The starting design is a nanobody modelled against a diguanylate cyclase from Gammaproteobacteria. Every structure and every effect on binding described here comes from computation, not from experiment.

Target sequence: MANKESHPLSLAVIDLDHFKQVNDNYGHPAGDLVLQRVVALCQRHIAQVGTLCRWGGEEFVVLLPHMTQQEAYQRMESIRAEIAMHASQPQVTVSIGVVQYQQNESLLHLFNRADQAMYTAKSEGRNKVVGL

Starting nanobody: QVQLVESGGGLVQAGGSLRLSCAASGFTSEIVIMHWYRQAPGKEREWVAAILVSGSGTHYADSVKGRFTISRDNAKNTVYLQMNSLKPEDTAVYYCNVVAISPGFDIYEYWGQGTQVTVSS

The predicted pose of the binder on its target:
């Protein structure tokens, strides 16, 4: 049964830009450290307010209960910016799609919209957050 | 109340196959994603595979792609990991992980106790 209490829910998909190149240029141990660093950065921004889930080798899903699209976008933009400005080598950026749950939407459809937004971020130059 | 029961582990020779099962029960929340993770002795827990509750979205770690298949039985709330062409490097405790969401959009994460897979040369 859908919740009619106007509880916002947002979801983000995060993918590391050019991660294959990181592994190719620096080796898998370096790539693993990059993943660990990105996870730690994400957790610092979302640990009290959401849940970070692994979705692929370099792809993550963030579940953000009780957040509107705008709140989630701002949180994801803070994460993107901190990752992009991090001085550690190898440097990486992330592309992020952010969506808000629409009433009567299936979770599968919500995930697909976030994934599409993330791919839009990649197609528009990477290192950015796209809201749909 | 909520239970994740892994089964299907064991000892197998290299090149062999095993099928792991994770039965999820007692959930009043909607399961969103189910994962398999593994942890080899002396190593960090690593992600292996993920599946959406619908069964249409599957993803794999590079180290297992093409050899392992994750699938789900919608009627039983059970996720499987078919492991083919097993290598000694696949030796680990395999953990089921479930992420679920309540109607009020609270998020819950559950872990199984793990099942041992040992691949001998």
């Amino acid at each position: 049964m859908a919740n009619k209490e106007s509880h916002p829910l947002s979801l983000a998909v995060i993918d590391l830009d050019h991660f294959k190149q990181v592994n190719d240029n620096y080796g898998h141990p370096a790539g693993d450290l990059v993943l660990q660093r990105v996870v730690a950065l994400c957790q610092r921004h979302i640990a009290q307010v959401g849940t970070l889930c692994r979705w692929g080798g370099e792809e993550f899903v963030v579940l953000l209960p009780h957040m509107t699209q705008q709140e989630a976008y701002q949180r994801m933009e803070s994460i993107r910016a901190e990752i992009a400005m991090h001085a550690s080598q190898p440097q990486v950026t992330v592309s992020i799609g952010v969506v808000q749950y629409q009433q009567n939407e299936s979770l599968l459809h919500l995930f697909n919209r976030a994934d599409q937004a993330m791919y839009t971020a990649k197609s528009e130059g990477r290192n950015k957050v796209v809201g749909l | 109340q909520v239970q994740l029961v892994e089964s299907g582990g064991g000892l197998v020779q290299a090149g062999g196959s095993l099928r792991l099962s994770c039965a999820a029960s007692g959930f009043t929340s909607e399961i969103v994603i189910m994962h398999w993770y593994r942890q080899a002795p002396g190593k960090e827990r690593e992600w292996v595979a993920a599946i959406l509750v619908s069964g249409s979205g599957t993803h794999y770690a590079d180290s297992v792609k093409g050899r392992f298949t994750i699938s789900r039985d919608n009627a039983k709330n059970t996720v499987y990991l078919q492991m083919n062409s097993l290598k000694p490097e696949d030796t680990a405790v395999y953990y089921c992980n479930v992420v679920a969401i309540s109607p009020g959009f609270d998020i819950y994460e559950y872990w199984g106790q793990g099942t041992q897979v040992t691949v001998s040369s």

Numbering runs sequentially along each chain, not by an antibody scheme, and residues belong to the binder unless marked as the target's.

The nanobody gathers Ile33, Trp47, Ala50, Leu52 and His59 around Trp55, on a target loop, while His35 hydrogen-bonds to the backbone of target Arg54. CDR1 and CDR2 also lean on the target helix carrying Leu107 and Phe111. CDR3 lies across the target's strands at Leu9, Thr51, Cys53 and Leu63 and reaches the neighbouring loops.

The first candidate changes Glu30 to Tyr, Ser56 to Phe and Ile101 to Gly. Glu30 rests on target Leu107, Ser56 grazes target Leu108, and Ile101 covers target Leu9. It ranks far worse than the start and is dropped. No reliable pose emerges, so lost CDR3 packing and crowding at the helix are only possible explanations.

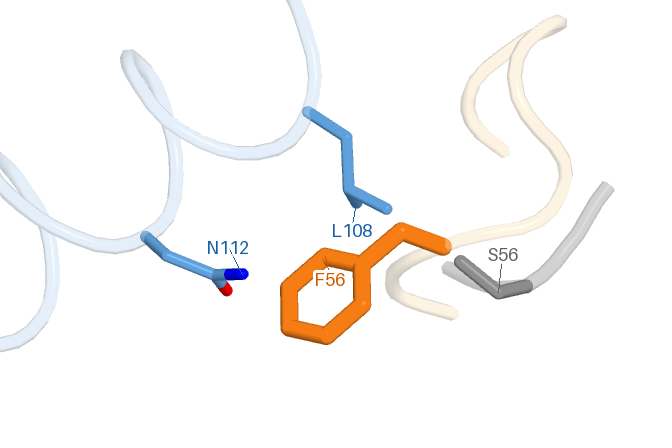
Ser56 to Phe near target Leu108 and Asn112, with the old side chain gray, the new one orange and target residues blue. Each close-up shows one of several predicted models, with close polar atoms joined by dashes; the text counts only contacts that most of the models share.

Next comes Gly57 to Arg in CDR2, where the glycine only brushes target Trp55. The modelled interaction gets stronger, making this the best design so far. Arg57 lies against target Trp55 and forms a salt bridge with target Asp115. Its long chain and charged tip probably supply packing and pairing that glycine cannot.

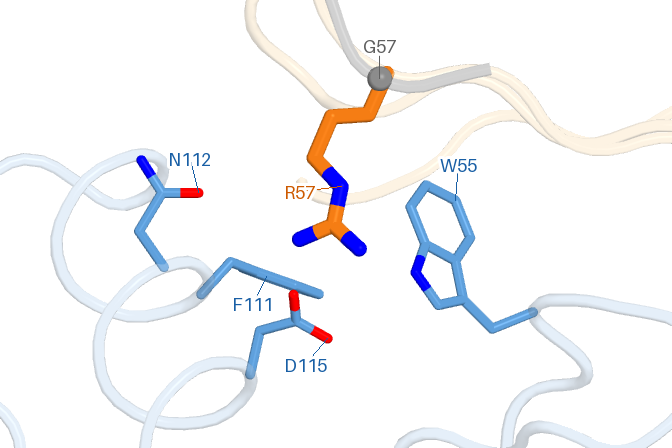
Gly57 to Arg with target Trp55, Phe111, Asn112 and Asp115.

With Arg57 in place, a candidate combines Val32 to Ile, Ile33 to Phe and Leu52 to Phe. All the old residues touch target Phe111; Val32 also meets target Leu107, Ile33 target Cys53, and Leu52 target Trp55 and Leu108. The ranking hardly moves, and the set is not kept. Phe33 now meets target Trp55 and Val61, Phe52 adds target Leu107, and Arg57 gains target Phe111 and Asn112, but Ile32 only skims the surface. Gains and losses may cancel.

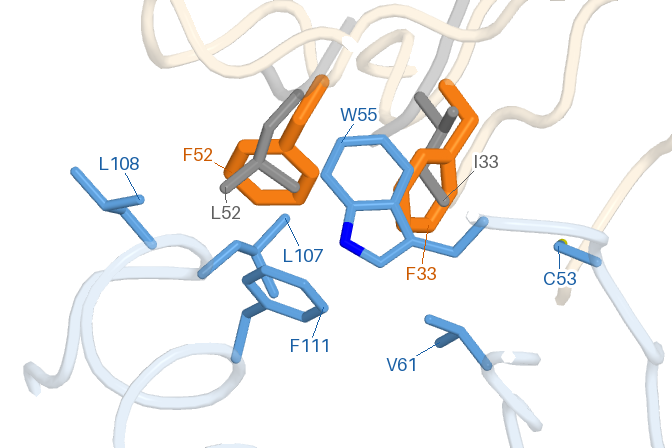
Leu52 to Phe and Ile33 to Phe among target Trp55, Val61, Leu107 and Phe111.

Phe105 to Leu alters a CDR3 residue that sits against target His7, Leu9 and Tyr101. Predicted affinity falls, so Phe105 stays. The leucine holds only target Leu9, suggesting that in this version of the binder the smaller side chain cannot span the patch.

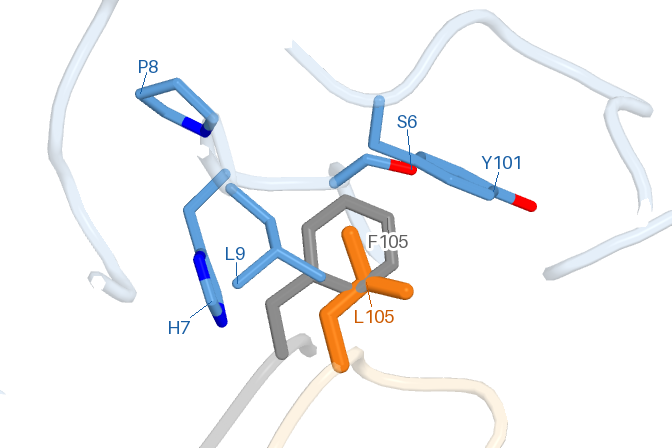
Phe105 to Leu beside target His7, Leu9 and Tyr101.

Ile33 to Phe and Leu52 to Phe return, now with Met34 to Glu. Ile33 touches target Cys53 and Phe111, Leu52 touches target Trp55, Leu108 and Phe111, and Met34 has no lasting contact. This candidate ranks better and becomes the best design so far. Phe33 covers target Cys53, Trp55 and Val61, and Phe52 extends to target Leu107. Arg57 gains target Phe111, which Val32 loses, and a hydrogen bond to target Asn112. The rings plausibly fill this hydrophobic surface more fully, yet they brought no gain alongside Ile32, and Glu34 makes no steady contact, so no single replacement earns the credit.

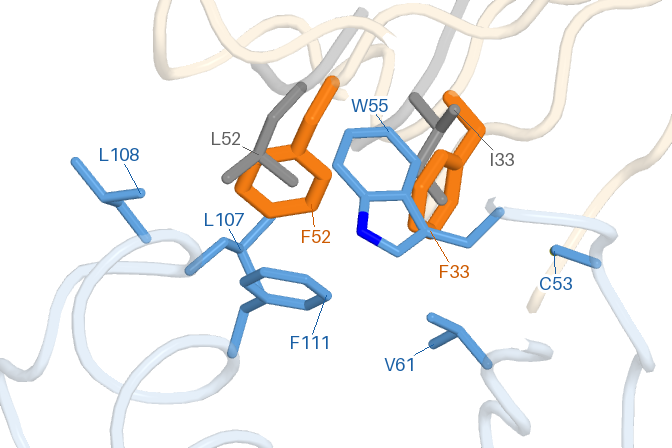
Leu52 to Phe and Ile33 to Phe with target Cys53, Trp55, Val61 and Leu107.

In CDR3, Pro103 to Gly replaces a residue that just grazes target Met1 and Asn3. Predicted affinity is essentially level, and the proline is retained. Gly103 finds no stable partner, and Val32 slips off target Leu107. The proline's contacts appear to contribute little.

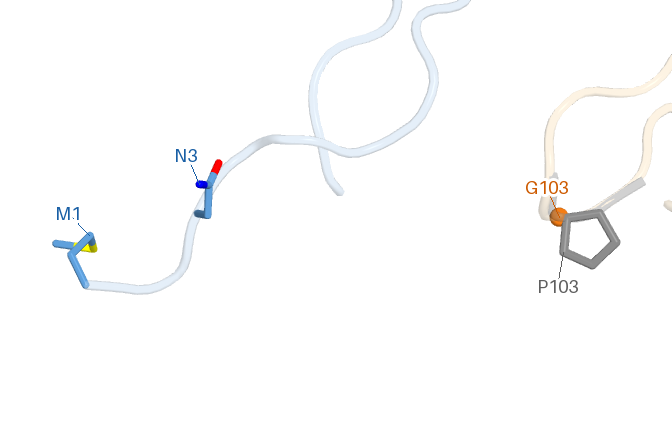
Pro103 to Gly near target Met1 and Asn3.

Another candidate takes Val32 to Ile, Phe52 to Leu and Phe105 to Asn. Val32 touches target Leu107, Phe52 bridges target Trp55 and the helix, and Phe105 covers target His7, Leu9 and Tyr101. It is expected to be a weaker binder and is set aside. Ile32 keeps its contact, but Leu52 loses target Leu107 and Phe111, and Asn105 loses target Tyr101 while hydrogen-bonding to the backbone of target His7. Reduced hydrophobic coverage probably outweighs the polar gain.

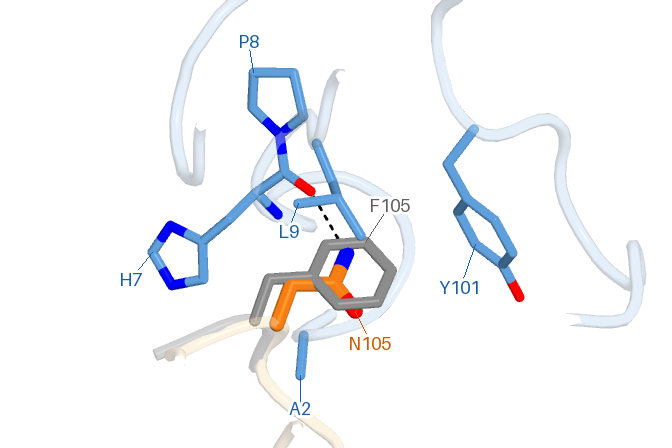
Phe105 to Asn with target His7, Leu9 and Tyr101.

Gly104 to Thr adds a side chain where CDR3 lightly meets target His7 and His66. The candidate ranks about the same and is not adopted. Thr104 settles against target His7 while Val32 loses target Leu107, possibly an even trade.

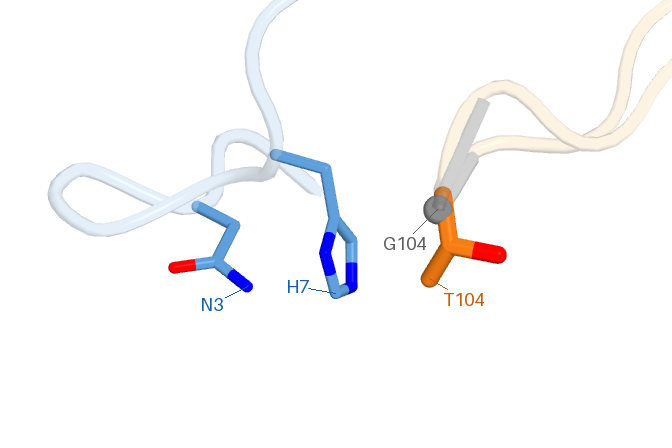
Gly104 to Thr beside target Asn3 and His7.

Val32 to Thr, His59 to Gln and Asp106 to Arg are tried together. Val32 rests on target Leu107, His59 lies on target Trp55 and Gly56 and bonds to the tryptophan's backbone, and Asp106 hydrogen-bonds to target His66. The modelled interaction gets much weaker, and none is kept. Thr32 and Arg106 have no steady partners, and Gln59 trades its predecessor's contacts for a hydrogen bond to target Glu59. Any of these losses could contribute.

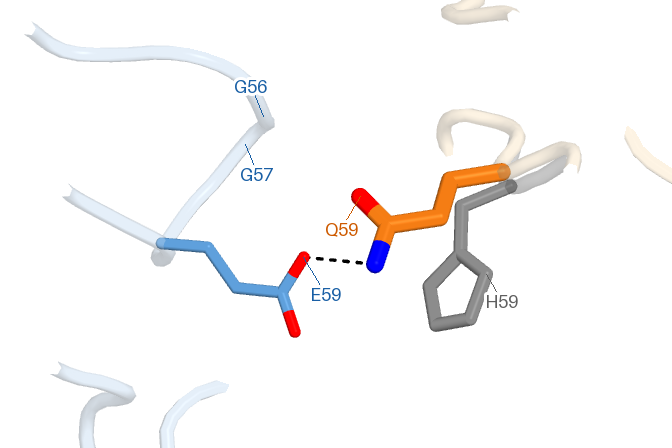
His59 to Gln near target Gly56, Gly57 and Glu59, with the old binder laid onto the new pose.

Ile107 to Leu moves a methyl branch in a CDR3 residue seated on target Leu63 and Pro65. Predicted affinity falls sharply, so the isoleucine stays. The leucine keeps both partners and even adds target Gly50, so the contacts do not explain the drop. Isoleucine's branching near the backbone may help hold the loop's shape.

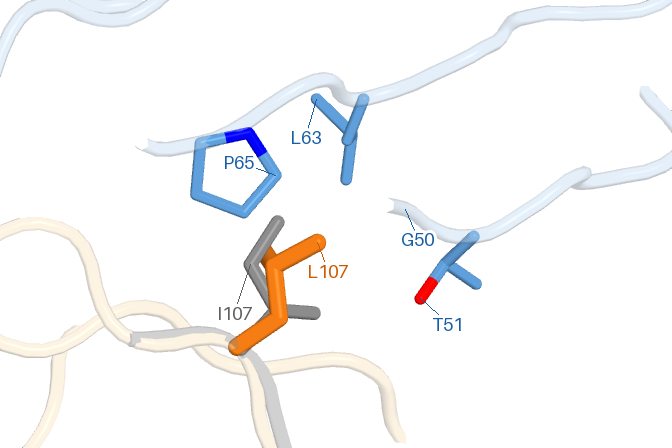
Ile107 to Leu with target Gly50, Thr51, Leu63 and Pro65.

The next set is Arg57 to Lys, Gly104 to Ile and Ile107 to Leu. Arg57 lies on target Trp55 and Phe111 and pairs with target Asn112 and Asp115, Gly104 skims target His7 and His66, and Ile107 sits on target Leu63 and Pro65. It ranks worse and is discarded. Lys57 keeps the hydrogen bond but lacks the salt bridge, Ile104 meets target His7, and Leu107 again adds target Gly50. The setback is smaller than with Ile107 to Leu alone, so the other replacements may partly compensate.

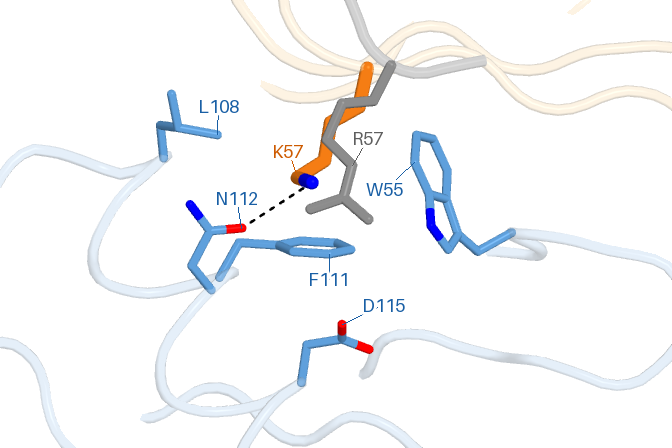
Arg57 to Lys among target Trp55, Phe111, Asn112 and Asp115.

A further candidate joins Ile31 to Pro, Val32 to Ile and Phe105 to Leu. Ile31 has no steady contact, Val32 touches target Leu107, and Phe105 covers target His7, Leu9 and Tyr101. Predicted affinity rises, and this is now the best design so far. Ile32 keeps target Leu107, and Leu105 this time reaches target Tyr101 as well as Leu9. Phe33 gains target Phe111, Val99 gains target Thr51, and Ile101 takes over from Glu30 on target Leu107, although the Arg57 salt bridge and the His59 hydrogen bond disappear. Since Phe105 to Leu alone ranked worse, the CDR1 pair evidently matters, perhaps because Pro31 shapes the loop without itself contacting the target.

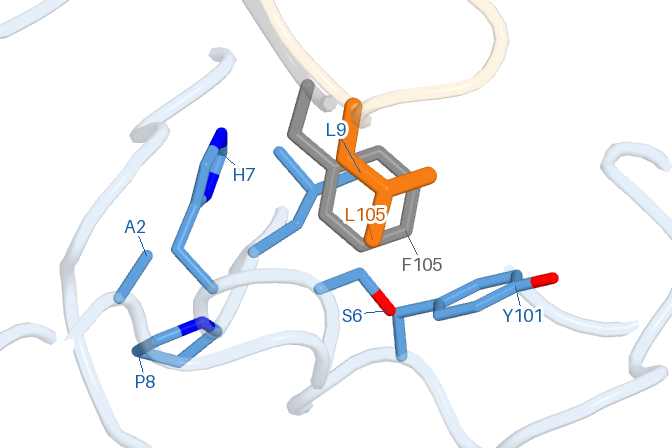
Phe105 to Leu with target His7, Pro8, Leu9 and Tyr101.

On that background come Phe52 to Asn, His59 to Ser and Asp106 to Thr. Phe52 contacts target Trp55, Leu108 and Phe111, His59 lies on target Trp55 and Gly56, and Asp106 hydrogen-bonds to target His7 and His66. The candidate ranks far worse and is dropped. Its placement is too uncertain to read contacts from, but small polar residues would plausibly leave target Trp55 poorly covered.

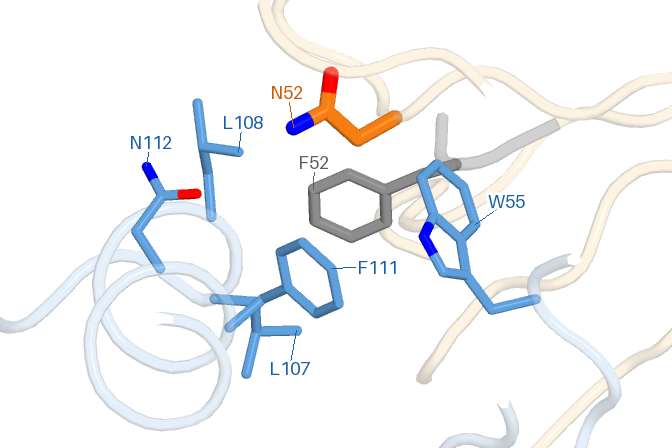
Phe52 to Asn near target Trp55, Leu108 and Phe111.

Asp106 to Pro changes only the residue that bonds to target His7 and His66. The result is expected to be a much weaker binder, and Asp106 remains. No dependable pose is found. Proline cannot make the carboxylate's hydrogen bonds and also restricts the backbone, either of which could unseat CDR3.

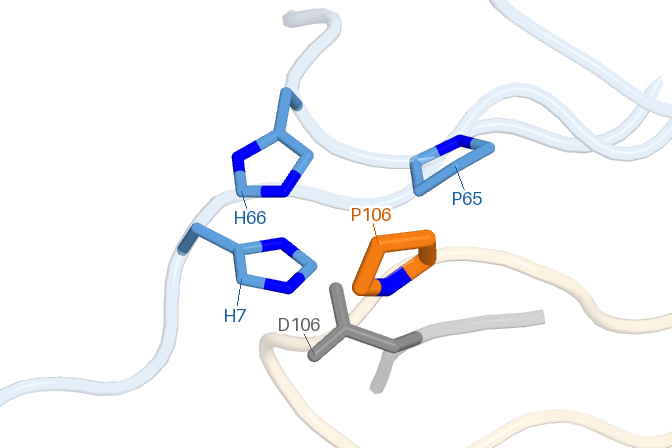
Asp106 to Pro, laid onto the earlier design's pose, with target His7, Pro65 and His66.

Phe33 to Val, His35 to Gln and His59 to Val follow. Phe33 spans target Cys53, Trp55, Val61 and Phe111, His35 meets target Cys53 and the Arg54 backbone, and His59 rests on target Trp55 and Gly56. The modelled interaction weakens, and the set is left behind. Val59 preserves the packing, but Val33 and Gln35 scarcely reach target Cys53, and the nanobody shifts. The loss of CDR1 anchoring is the likeliest cause.

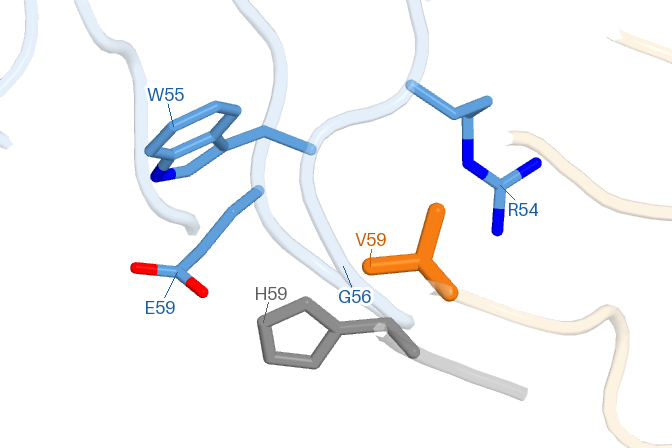
His59 to Val beside target Arg54, Trp55 and Gly56.

Phe52 to Tyr is combined with Arg57 to Thr and Gly104 to Glu. Phe52 and Arg57 both link target Trp55 to the helix, and the Gly104 backbone now hydrogen-bonds to target His7. Predicted affinity falls, leaving the best design so far unchanged. Tyr52 gains a hydrogen bond to the backbone of target Leu108, but neither it nor Thr57 holds target Phe111. Thr57 also lacks the bond to target Asn112, and Glu104 only brushes target Ser6 and His7. These losses probably add up.

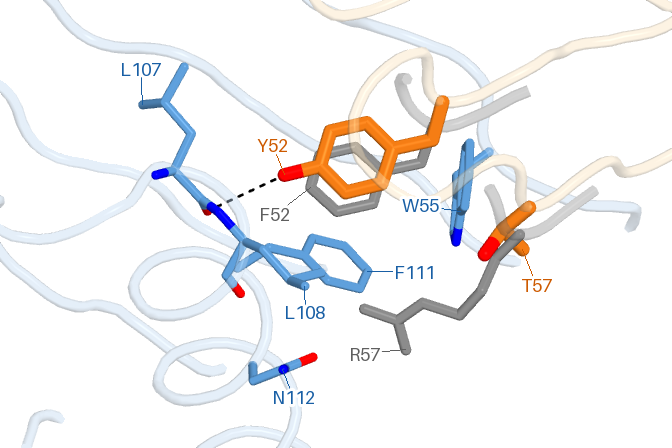
Phe52 to Tyr and Arg57 to Thr with target Trp55, Leu108, Phe111 and Asn112.

Another set is Glu30 to Ile, Ala50 to Leu and Leu105 to Trp. Glu30 grazes target Leu107, Ala50 sits against target Trp55, and Leu105 touches target Leu9 and Tyr101. It ranks far worse and is not kept. Without a trustworthy pose the cause stays open, though extra bulk at position 50 or 105 may not fit.

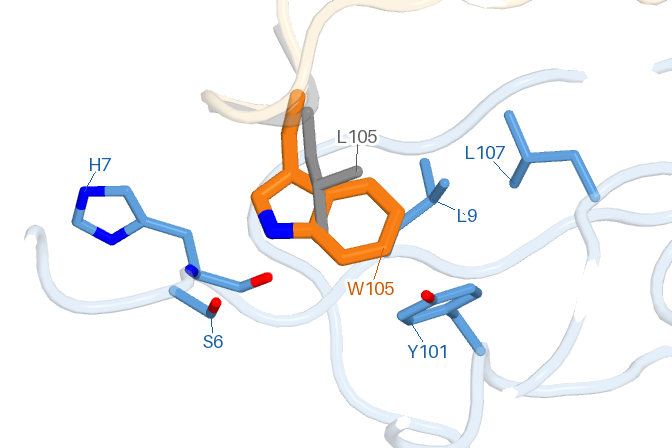
Leu105 to Trp near target His7, Leu9 and Tyr101.

Phe33 to His comes with Gly55 to Lys and Leu105 to Gly. Phe33 fills the patch around target Val61 and Phe111, Gly55 skims target Leu108, and Leu105 covers target Leu9 and Tyr101. Predicted affinity falls steeply, and the candidate is discarded. It cannot be placed with confidence, perhaps because both CDR1 and CDR3 lose hydrophobic anchors.

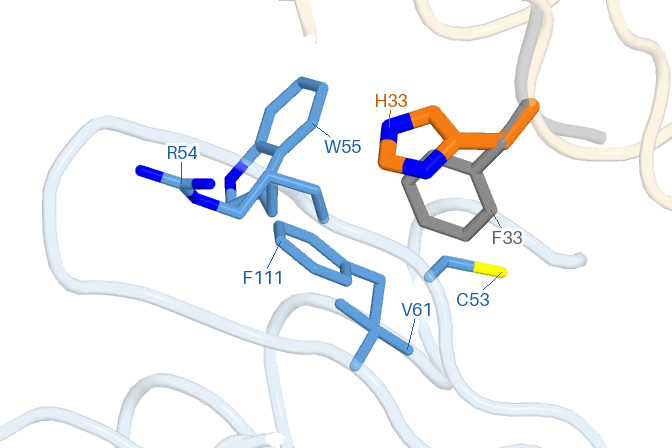
Phe33 to His, laid onto the earlier design's pose, with target Cys53, Trp55, Val61 and Phe111.

The best design overall carries Ile31 to Pro, Val32 to Ile, Ile33 to Phe, Met34 to Glu, Leu52 to Phe, Gly57 to Arg and Phe105 to Leu. It ranks far better than the start, and its interface is predicted with confidence.

Final nanobody: QVQLVESGGGLVQAGGSLRLSCAASGFTSEPIFEHWYRQAPGKEREWVAAIFVSGSRTHYADSVKGRFTISRDNAKNTVYLQMNSLKPEDTAVYYCNVVAISPGLDIYEYWGQGTQVTVSS

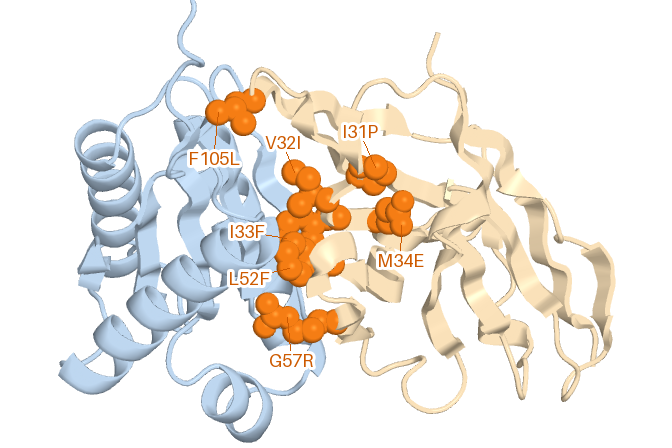
The whole final complex, with the target pale blue, the binder pale orange and side chains that differ from the start as orange spheres.

The predictions favor a binder that surrounds target Trp55 and covers the hydrophobic surface running to target Leu107, Leu108 and Phe111. Phenylalanines at 33 and 52 do this, supported by Ile32, Ile101, a small Ala50 and His59, while His35 and Trp47 hold target Arg54. Position 57 favors arginine, the only replacement to raise predicted affinity on its own, which offers both packing and a polar tip for target Asn112 or Asp115.

In CDR3, the predictions favor a hydrophobic residue at 105 that reaches target Leu9 and Tyr101, with leucine or phenylalanine serving according to context. They also favor aspartate at 106 for target His7 and His66, and isoleucine at 107 on target Leu63 and Pro65. Positions 103 and 104 tolerate some change. The clearest things to avoid are proline at 106 and leucine at 107. Small or polar residues at 33, 52 and 105, and added bulk at 50, also look unfavorable, although that evidence comes only from combined replacements.